Q: The target is glucosamine--fructose-6-phosphate aminotransferase from a Gammaproteobacteria bacterium, possibly just one domain of it.

Target sequence: MPLIDLDLRCCADWIGRGFDAECLRDRLNGLPAGVLPLAGACTQGGLVDESARSIGMLRNWHEGGCGHVRIGVFFGEVVAGCNCNDDPVTGNVYACFDLRIDPHQARTGVTAVED

Starting minibinder: SKSAEEIIEELIEILAEALGPEDKEEIRESLKEVKDDPLMVLFVLIKFIRRLIKKGKIEKVRKIMEKLKEKLEELDPEAGEKLVSVAERAMKSQ

A model of the two together, with the target as the first chain:
């Protein structure tokens, strides 16, 4: 399972098996560009543009001693124009991921999924 | 000027007509849970549009898309084009 440089352990309640939704939202919305593996969702050979990125928490749960969060991500795919003088075109792209939060691992597991 | 509650009820009816009465309660629960968060409303609409596409109901998606876009834009003016873009890409991959 790929790991990303994101620590969500402080947002999980390991005893109550819940999550602090505000903590999750703040940590996810504050992610630097390039941390999430978004390139795999680009279908037009373009480059990932995260400048107008939106992240939604679709569900969360605890399983097997780990926390899990499913997220949806909107971002841009920048594709060169038809002619050499055309401006680049940015398309809206949507991808979903399951995040796995291991209480003994500072980095978060990430798996591309369909919601 | 419509309230968020009225817009959500209209979205429920549009989706239920396209998906069928067997899905209506799930549609209602999903949309009512997120009624105060337009971004989450967009994510829920994407879920059900993808379900229609997986069932091969492309013509129903095209039929309802303009109505869904208009209602979603009443909640968030910028969300409509995101919905259309995702739906068009998903339909092309069929």
């Amino acid at each position: 399972m790929p790991l990303i440089d994101l620590d969500l352990r402080c947002c999980a309640d390991w005893i109550g098996r819940g999550f602090d939704a505000e903590c999750l939202r703040d940590r996810l919305n504050g992610l630097p560009a390039g941390v999430l593996p978004l390139a795999g969702a680009c279908t037009q050979g373009g480059l990932v543009d995260e400048s107008a990125r939106s992240i939604g928490m679709l569900r969360n749960w605890h399983e097997g001693g780990c926390g899990h969060v499913r997220i949806g991500v909107f971002f841009g795919e920048v594709v060169a124009g038809c002619n050499c003088n055309d401006d680049p075109v940015t398309g809206n792209v949507y991808a979903c991921f399951d995040l796995r939060i291991d209480p003994h691992q500072a980095r978060t597991g990430v798996t591309a999924v369909e919601d | 000027s419509k309230s968020a509650e009225e817009i959500i009820e209209e979205l429920i009816e549009i989706l239920a007509e396209a998906l069928g009465p067997e899905d209506k309660e799930e549609i209602r629960e999903s949309l009512k849970e997120v009624k105060d968060d337009p971004l989450m409303v967009l994510f829920v609409l994407i879920k059900f549009i993808r379900r229609l596409i997986k069932k091969g109901k492309i013509e129903k998606v095209r039929k309802i898309m303009e109505k869904l876009k208009e209602k979603l834009e009443e909640l968030d003016p910028e969300a409509g084009e995101k919905l259309v873009s995702v739906a068009e890409r998903a339909m092309k991959s069929q």

A: All structures and binding changes here are computational predictions, not experimental observations.

Q: The first round edits the binder's Met40 to Glu and Arg89 to Asn. What happens?

A: Predicted affinity is lower. Met40, in helix 3, rests against the target's Gly56, whereas Glu forms a salt bridge with the target's Arg25. Arg89, in helix 5, only grazes the target's Thr43, Glu77, Asn92 and Val93, and Asn makes no lasting contact. The binder's Arg50 gains a hydrogen bond to the target's Asp115 backbone. The new polar contacts apparently fail to repay what is lost, though neither edit can be singled out.

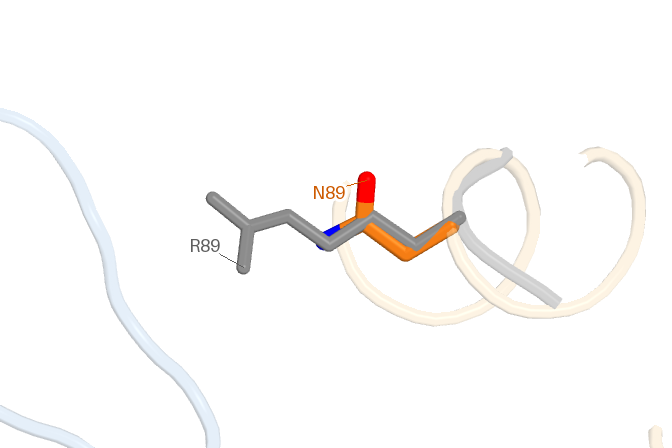
Arg89 to Asn, with the old binder laid onto the new pose, the old side chain gray and the new one orange; target residues, blue in close-ups, are too distant to appear. Here and below, any dashes link polar atoms that lie close in one sampled model; only those that persist from model to model count as bonds in the text.

Q: What about Phe43 to Leu with Ile46 to Leu, both in helix 3?

A: The pair lowers predicted affinity. In the starting design, Phe43 lies against the target's Ile55, Gly56, Leu58, Gly72, Phe74 and Tyr94, a largely hydrophobic strand surface, and Ile46 shares Phe74 and Tyr94. The edited binder cannot be placed reliably, so its contacts are unknown.

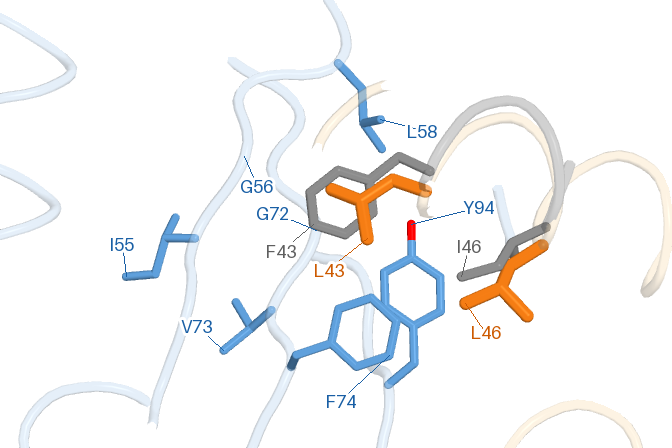
Phe43 to Leu and Ile46 to Leu, with target residues including Leu58, Phe74 and Tyr94.

Q: And Leu42 to His, in the same helix?

A: Predicted affinity falls, and the binding arrangement is uncertain. Leu42 sits against the target's Phe74, and the more polar histidine may be a poor partner for that greasy ring.

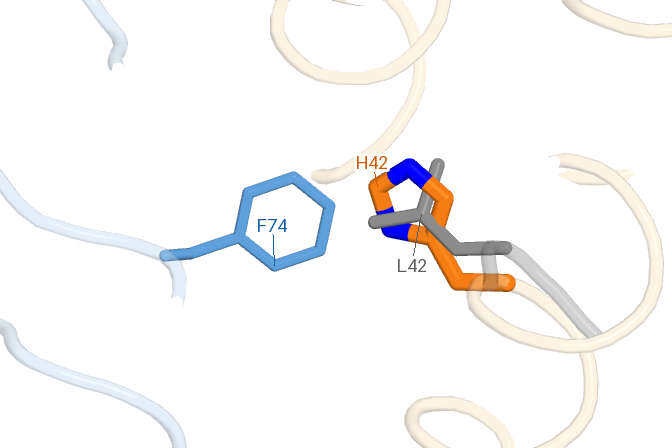
Leu42 to His beside the target's Phe74.

Q: How does Phe43 to Tyr fare?

A: It gives lower predicted affinity, with no trustworthy placement. Tyrosine adds only a hydroxyl, which may find neither room nor a hydrogen-bond partner around the target's Gly56, Leu58 and Gly72.

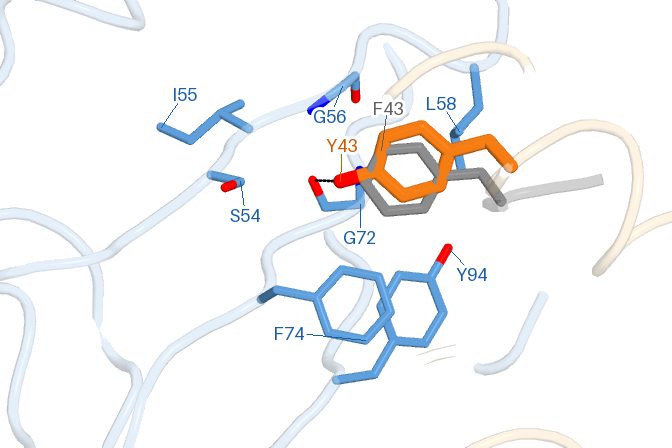
Phe43 to Tyr, with target residues including Gly56, Leu58, Gly72 and Phe74.

Q: What does Lys82 to Trp do in helix 5?

A: Predicted affinity is lower. Lysine leans on the target's Phe74, while tryptophan also reaches Phe75 and Asn92. The binder's Leu39 gains contact with Phe74, and its Ser85 gains a hydrogen bond to Asn92. These additions do not explain the decline, but they show that touching more of the target need not help.

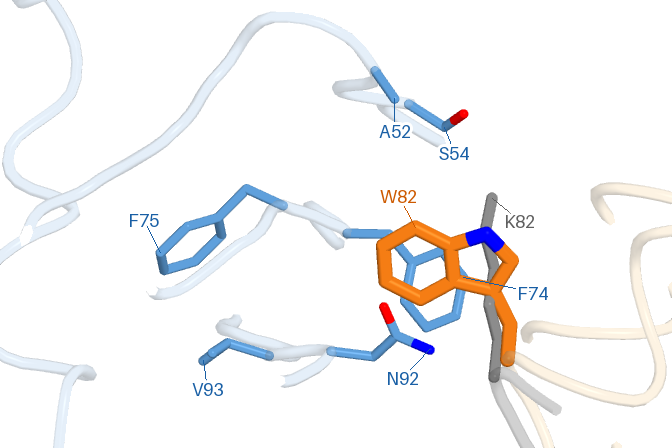
Lys82 to Trp, with target residues including Phe74, Phe75 and Asn92.

Q: What about Ile46 to Val?

A: Predicted affinity is higher, and this design replaces the starting one as the current lead. Both side chains touch the target's Phe74 and Tyr94, so the contacts alone give no reason. Valine has the same branching with one carbon fewer, and may fit more comfortably against those rings.

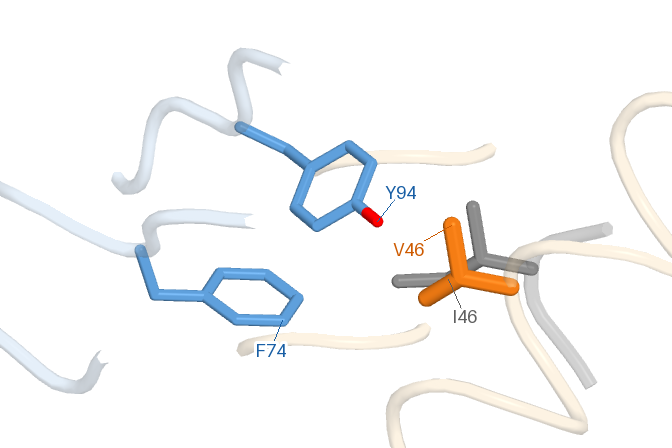
Ile46 to Val beside the target's Phe74 and Tyr94.

Q: Building on Val46, what comes of Ser85 to Ile with Val86 to Thr, in helix 5?

A: Together they lower predicted affinity. Ser85 hydrogen-bonds to the backbone of the target's Asn92, whereas isoleucine cannot and merely brushes that residue. Val86 touches the target's Phe74 and Tyr94, but the more polar threonine keeps only Tyr94. The binder's Val46 also loses Phe74, and its Arg89 loses a salt bridge with the target's Glu77. Either edit could be responsible.

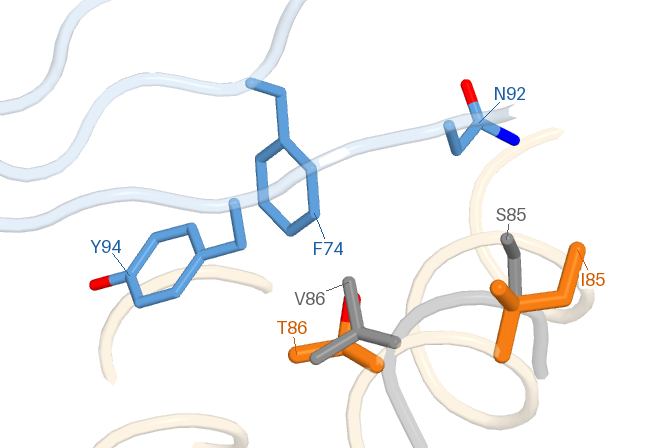
Ser85 to Ile and Val86 to Thr, with the target's Phe74, Asn92 and Tyr94.

Q: And Leu42 to Met?

A: Predicted affinity drops. Methionine meets the target's Phe74 just as leucine does, so no lost contact accounts for it. Since histidine also fares worse, the position may favor leucine's particular compact, nonpolar shape.

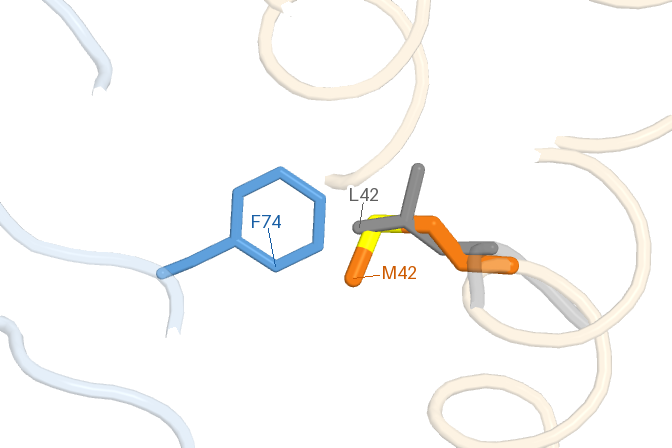
Leu42 to Met beside the target's Phe74.

Q: What happens with Phe43 to Ala?

A: Predicted affinity is about the same, and the current lead keeps Phe43. Alanine retains the target's Phe74 and Tyr94 but gives up Ile55, Gly56, Leu58 and Gly72. Meanwhile the binder's Leu39 picks up Phe74, and its Arg50 hydrogen-bonds to the Tyr94 backbone. Those gains may compensate, or the bulky ring may cost about as much as it contributes.

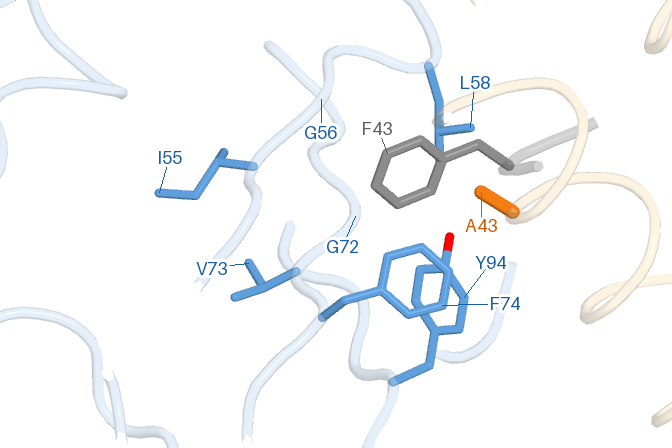
Phe43 to Ala, with target residues including Gly56, Leu58, Phe74 and Tyr94.

Q: And Phe43 to Met?

A: Predicted affinity is much higher, so Met43 joins Val46 in the current lead. Methionine covers the target's Gly56, Leu58, Gly72, Phe74 and Tyr94, giving up only Ile55. The binder's Arg89 gains a hydrogen bond to the target's Asn92 backbone, while Val46 loses Phe74. A flexible, unbranched chain plausibly follows this surface better than a rigid ring, while reaching parts that alanine cannot.

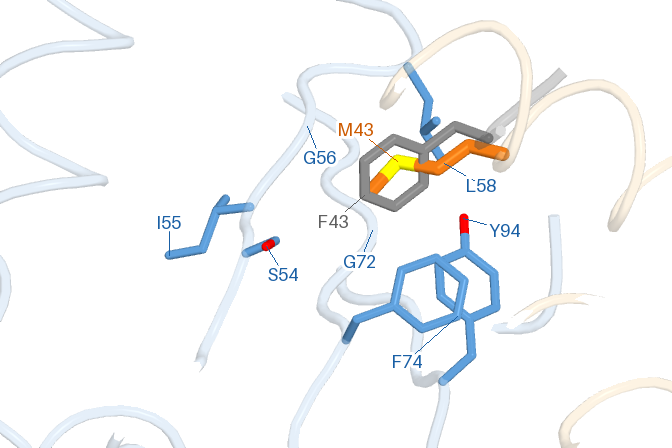
Phe43 to Met, with target residues including Gly56, Leu58, Gly72, Phe74 and Tyr94.

Q: From there, what does Met43 to Leu do?

A: It makes predicted affinity much lower. Leucine keeps the target's Gly56, Leu58, Phe74 and Tyr94 but misses Gly72, and the binder's Ser85 loses its hydrogen bond to the target's Asn92 backbone. Both side chains are hydrophobic and similar in size, which points to shape: leucine's fork may seat poorly here.

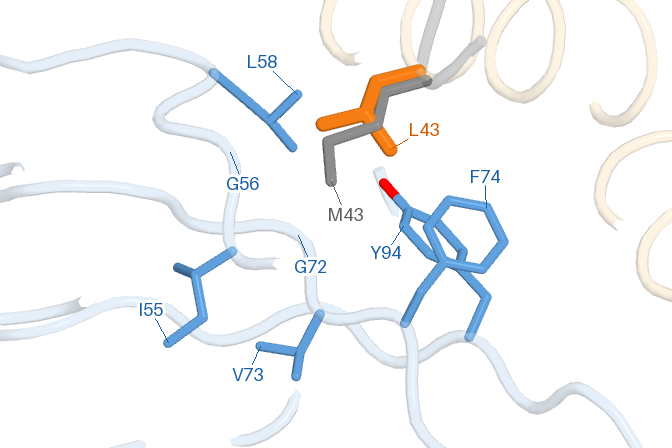
Met43 to Leu, with target residues including Leu58, Gly72, Phe74 and Tyr94.

Q: How about Lys54 to Leu, in helix 3, with Ser85 to Val?

A: Predicted affinity is lower for the pair. Lys54 forms a salt bridge with the target's Glu114, while leucine finds no stable partner. Val85 still touches the target's Asn92 but lacks serine's hydrogen bond to its backbone. The binder's Arg89 loses its own bond to that backbone, and Met40 loses the target's Met57. Removing polar links probably hurts, though the edits' shares are unknown.

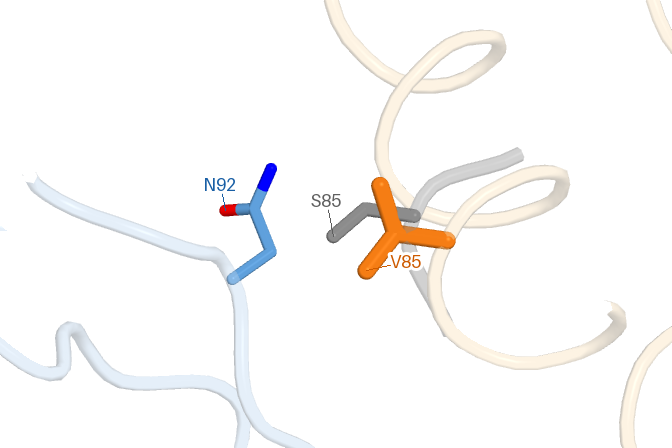
Ser85 to Val beside the target's Asn92.

Q: What about Lys47 to His, in helix 3?

A: Predicted affinity is essentially unchanged, so Lys47 stays. Lysine hardly reaches the target's Asp115, whereas histidine rests against it and hydrogen-bonds to both its backbone and its side chain. Asp115 is the end of the target chain shown, where competition from water and likely flexibility could make such bonds worth little.

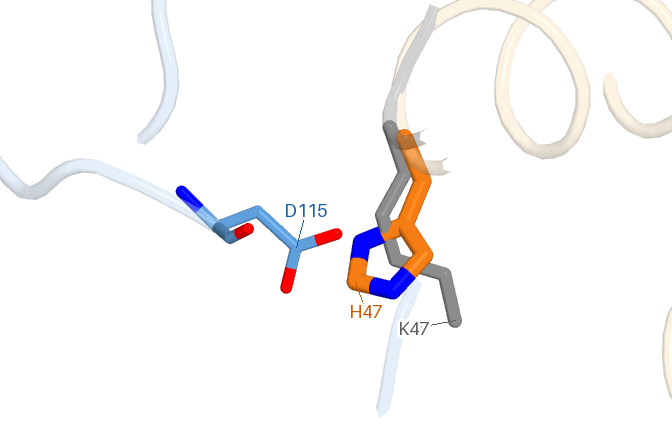
Lys47 to His beside the target's Asp115.

Q: What comes of Met40 to Leu with Ser85 to Asp?

A: Predicted affinity is higher, and both edits enter the current lead. Met40 by now touches the target's Gly56, Met57 and Leu58, while leucine keeps only Gly56. Asp85 preserves the hydrogen bond to the target's Asn92 backbone and adds one to its side chain. The binder's Lys47 settles against the target's Asp115, and Arg89 loses a hydrogen bond to the target's Thr43. Better bonding to Asn92 is a plausible cause, but neither edit is tested alone.

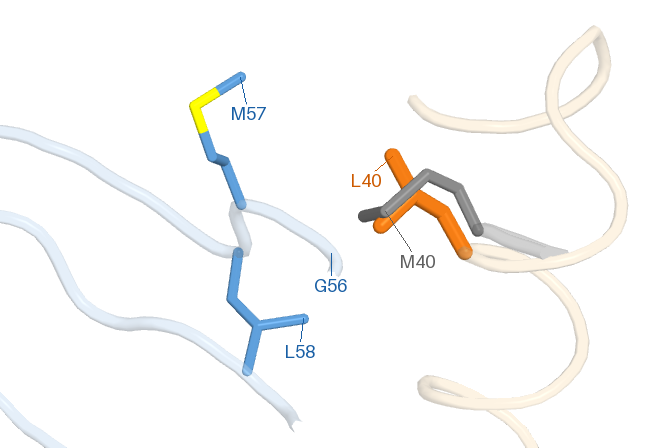
Met40 to Leu, with the target's Gly56, Met57 and Leu58.

Q: And Val46 to Leu with Lys82 to Asn?

A: Predicted affinity is far lower. Val46 touches the target's Tyr94, and leucine reaches Phe74 as well. Lys82 lies along the target's Phe74 and Asn92, whereas the shorter asparagine hydrogen-bonds to Asn92 and leaves Phe74. Crowding at position 46 would fit valine's advantage over isoleucine, but losing lysine's long chain could matter too.

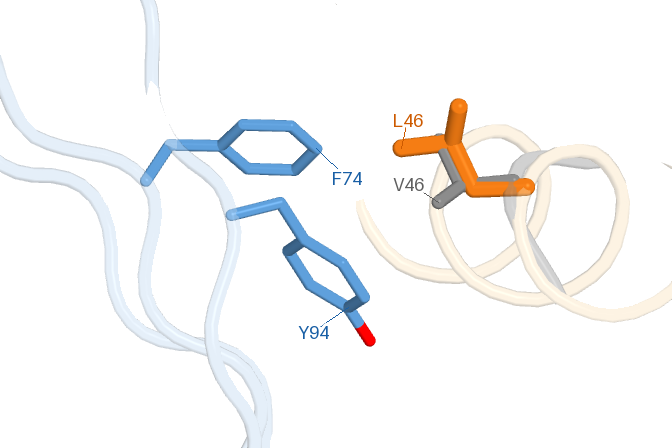
Val46 to Leu beside the target's Phe74 and Tyr94.

Q: What does Arg89 to Glu do?

A: It leaves predicted affinity about level, and Arg89 is retained. Arginine forms a salt bridge with the target's Glu77 and a hydrogen bond to the Asn92 backbone. Glutamate instead touches and hydrogen-bonds to the target's Thr43, while the binder's Leu39 loses contact with the target's Phe74. This position seems able to trade one polar partner for another, even with its charge reversed.

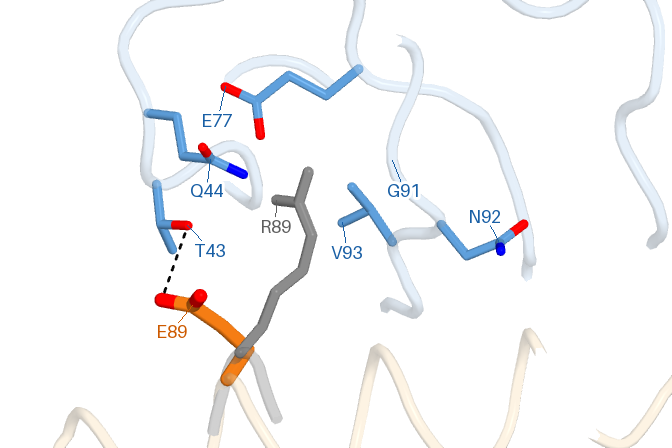
Arg89 to Glu, with target residues including Thr43, Glu77 and Asn92.

Q: Which design is best overall?

A: The one combining Met40 to Leu, Phe43 to Met, Ile46 to Val and Ser85 to Asp. Its predicted affinity is much higher than the starting design's, and its interface is modelled with confidence.

Final sequence: SKSAEEIIEELIEILAEALGPEDKEEIRESLKEVKDDPLLVLMVLVKFIRRLIKKGKIEKVRKIMEKLKEKLEELDPEAGEKLVDVAERAMKSQ

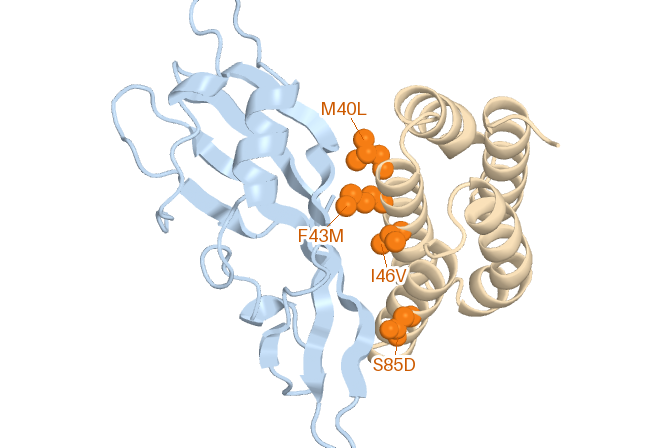
The final complex, with the target pale blue, the binder pale orange and side chains that differ from the start as orange spheres.

Q: What does this target want from a binder?

A: The predictions favor well-fitted nonpolar side chains from helices 3 and 5 over the target's strands, especially Phe74 and Tyr94. On the binder, that means flexible methionine at 43, small valine at 46 and leucine at 42, supported by Leu39, Leu40, Val86 and the long chain of Lys82.

Around that core, they favor a hydrogen-bonding residue at 85 facing the target's Asn92, with aspartate in the best design. That design also pairs Lys54 with the target's Glu114 and Arg50 with the Tyr94 backbone. Positions 47 and 89 tolerate the polar swaps tried singly.

They disfavor leucine or aromatic rings in place of Met43, histidine or methionine at 42, and tryptophan at 82. Leucine at 46 and nonpolar residues at 85 are also suspect, though they appear only in paired edits. Fit at the hydrophobic center seems to matter more than simply adding contacts.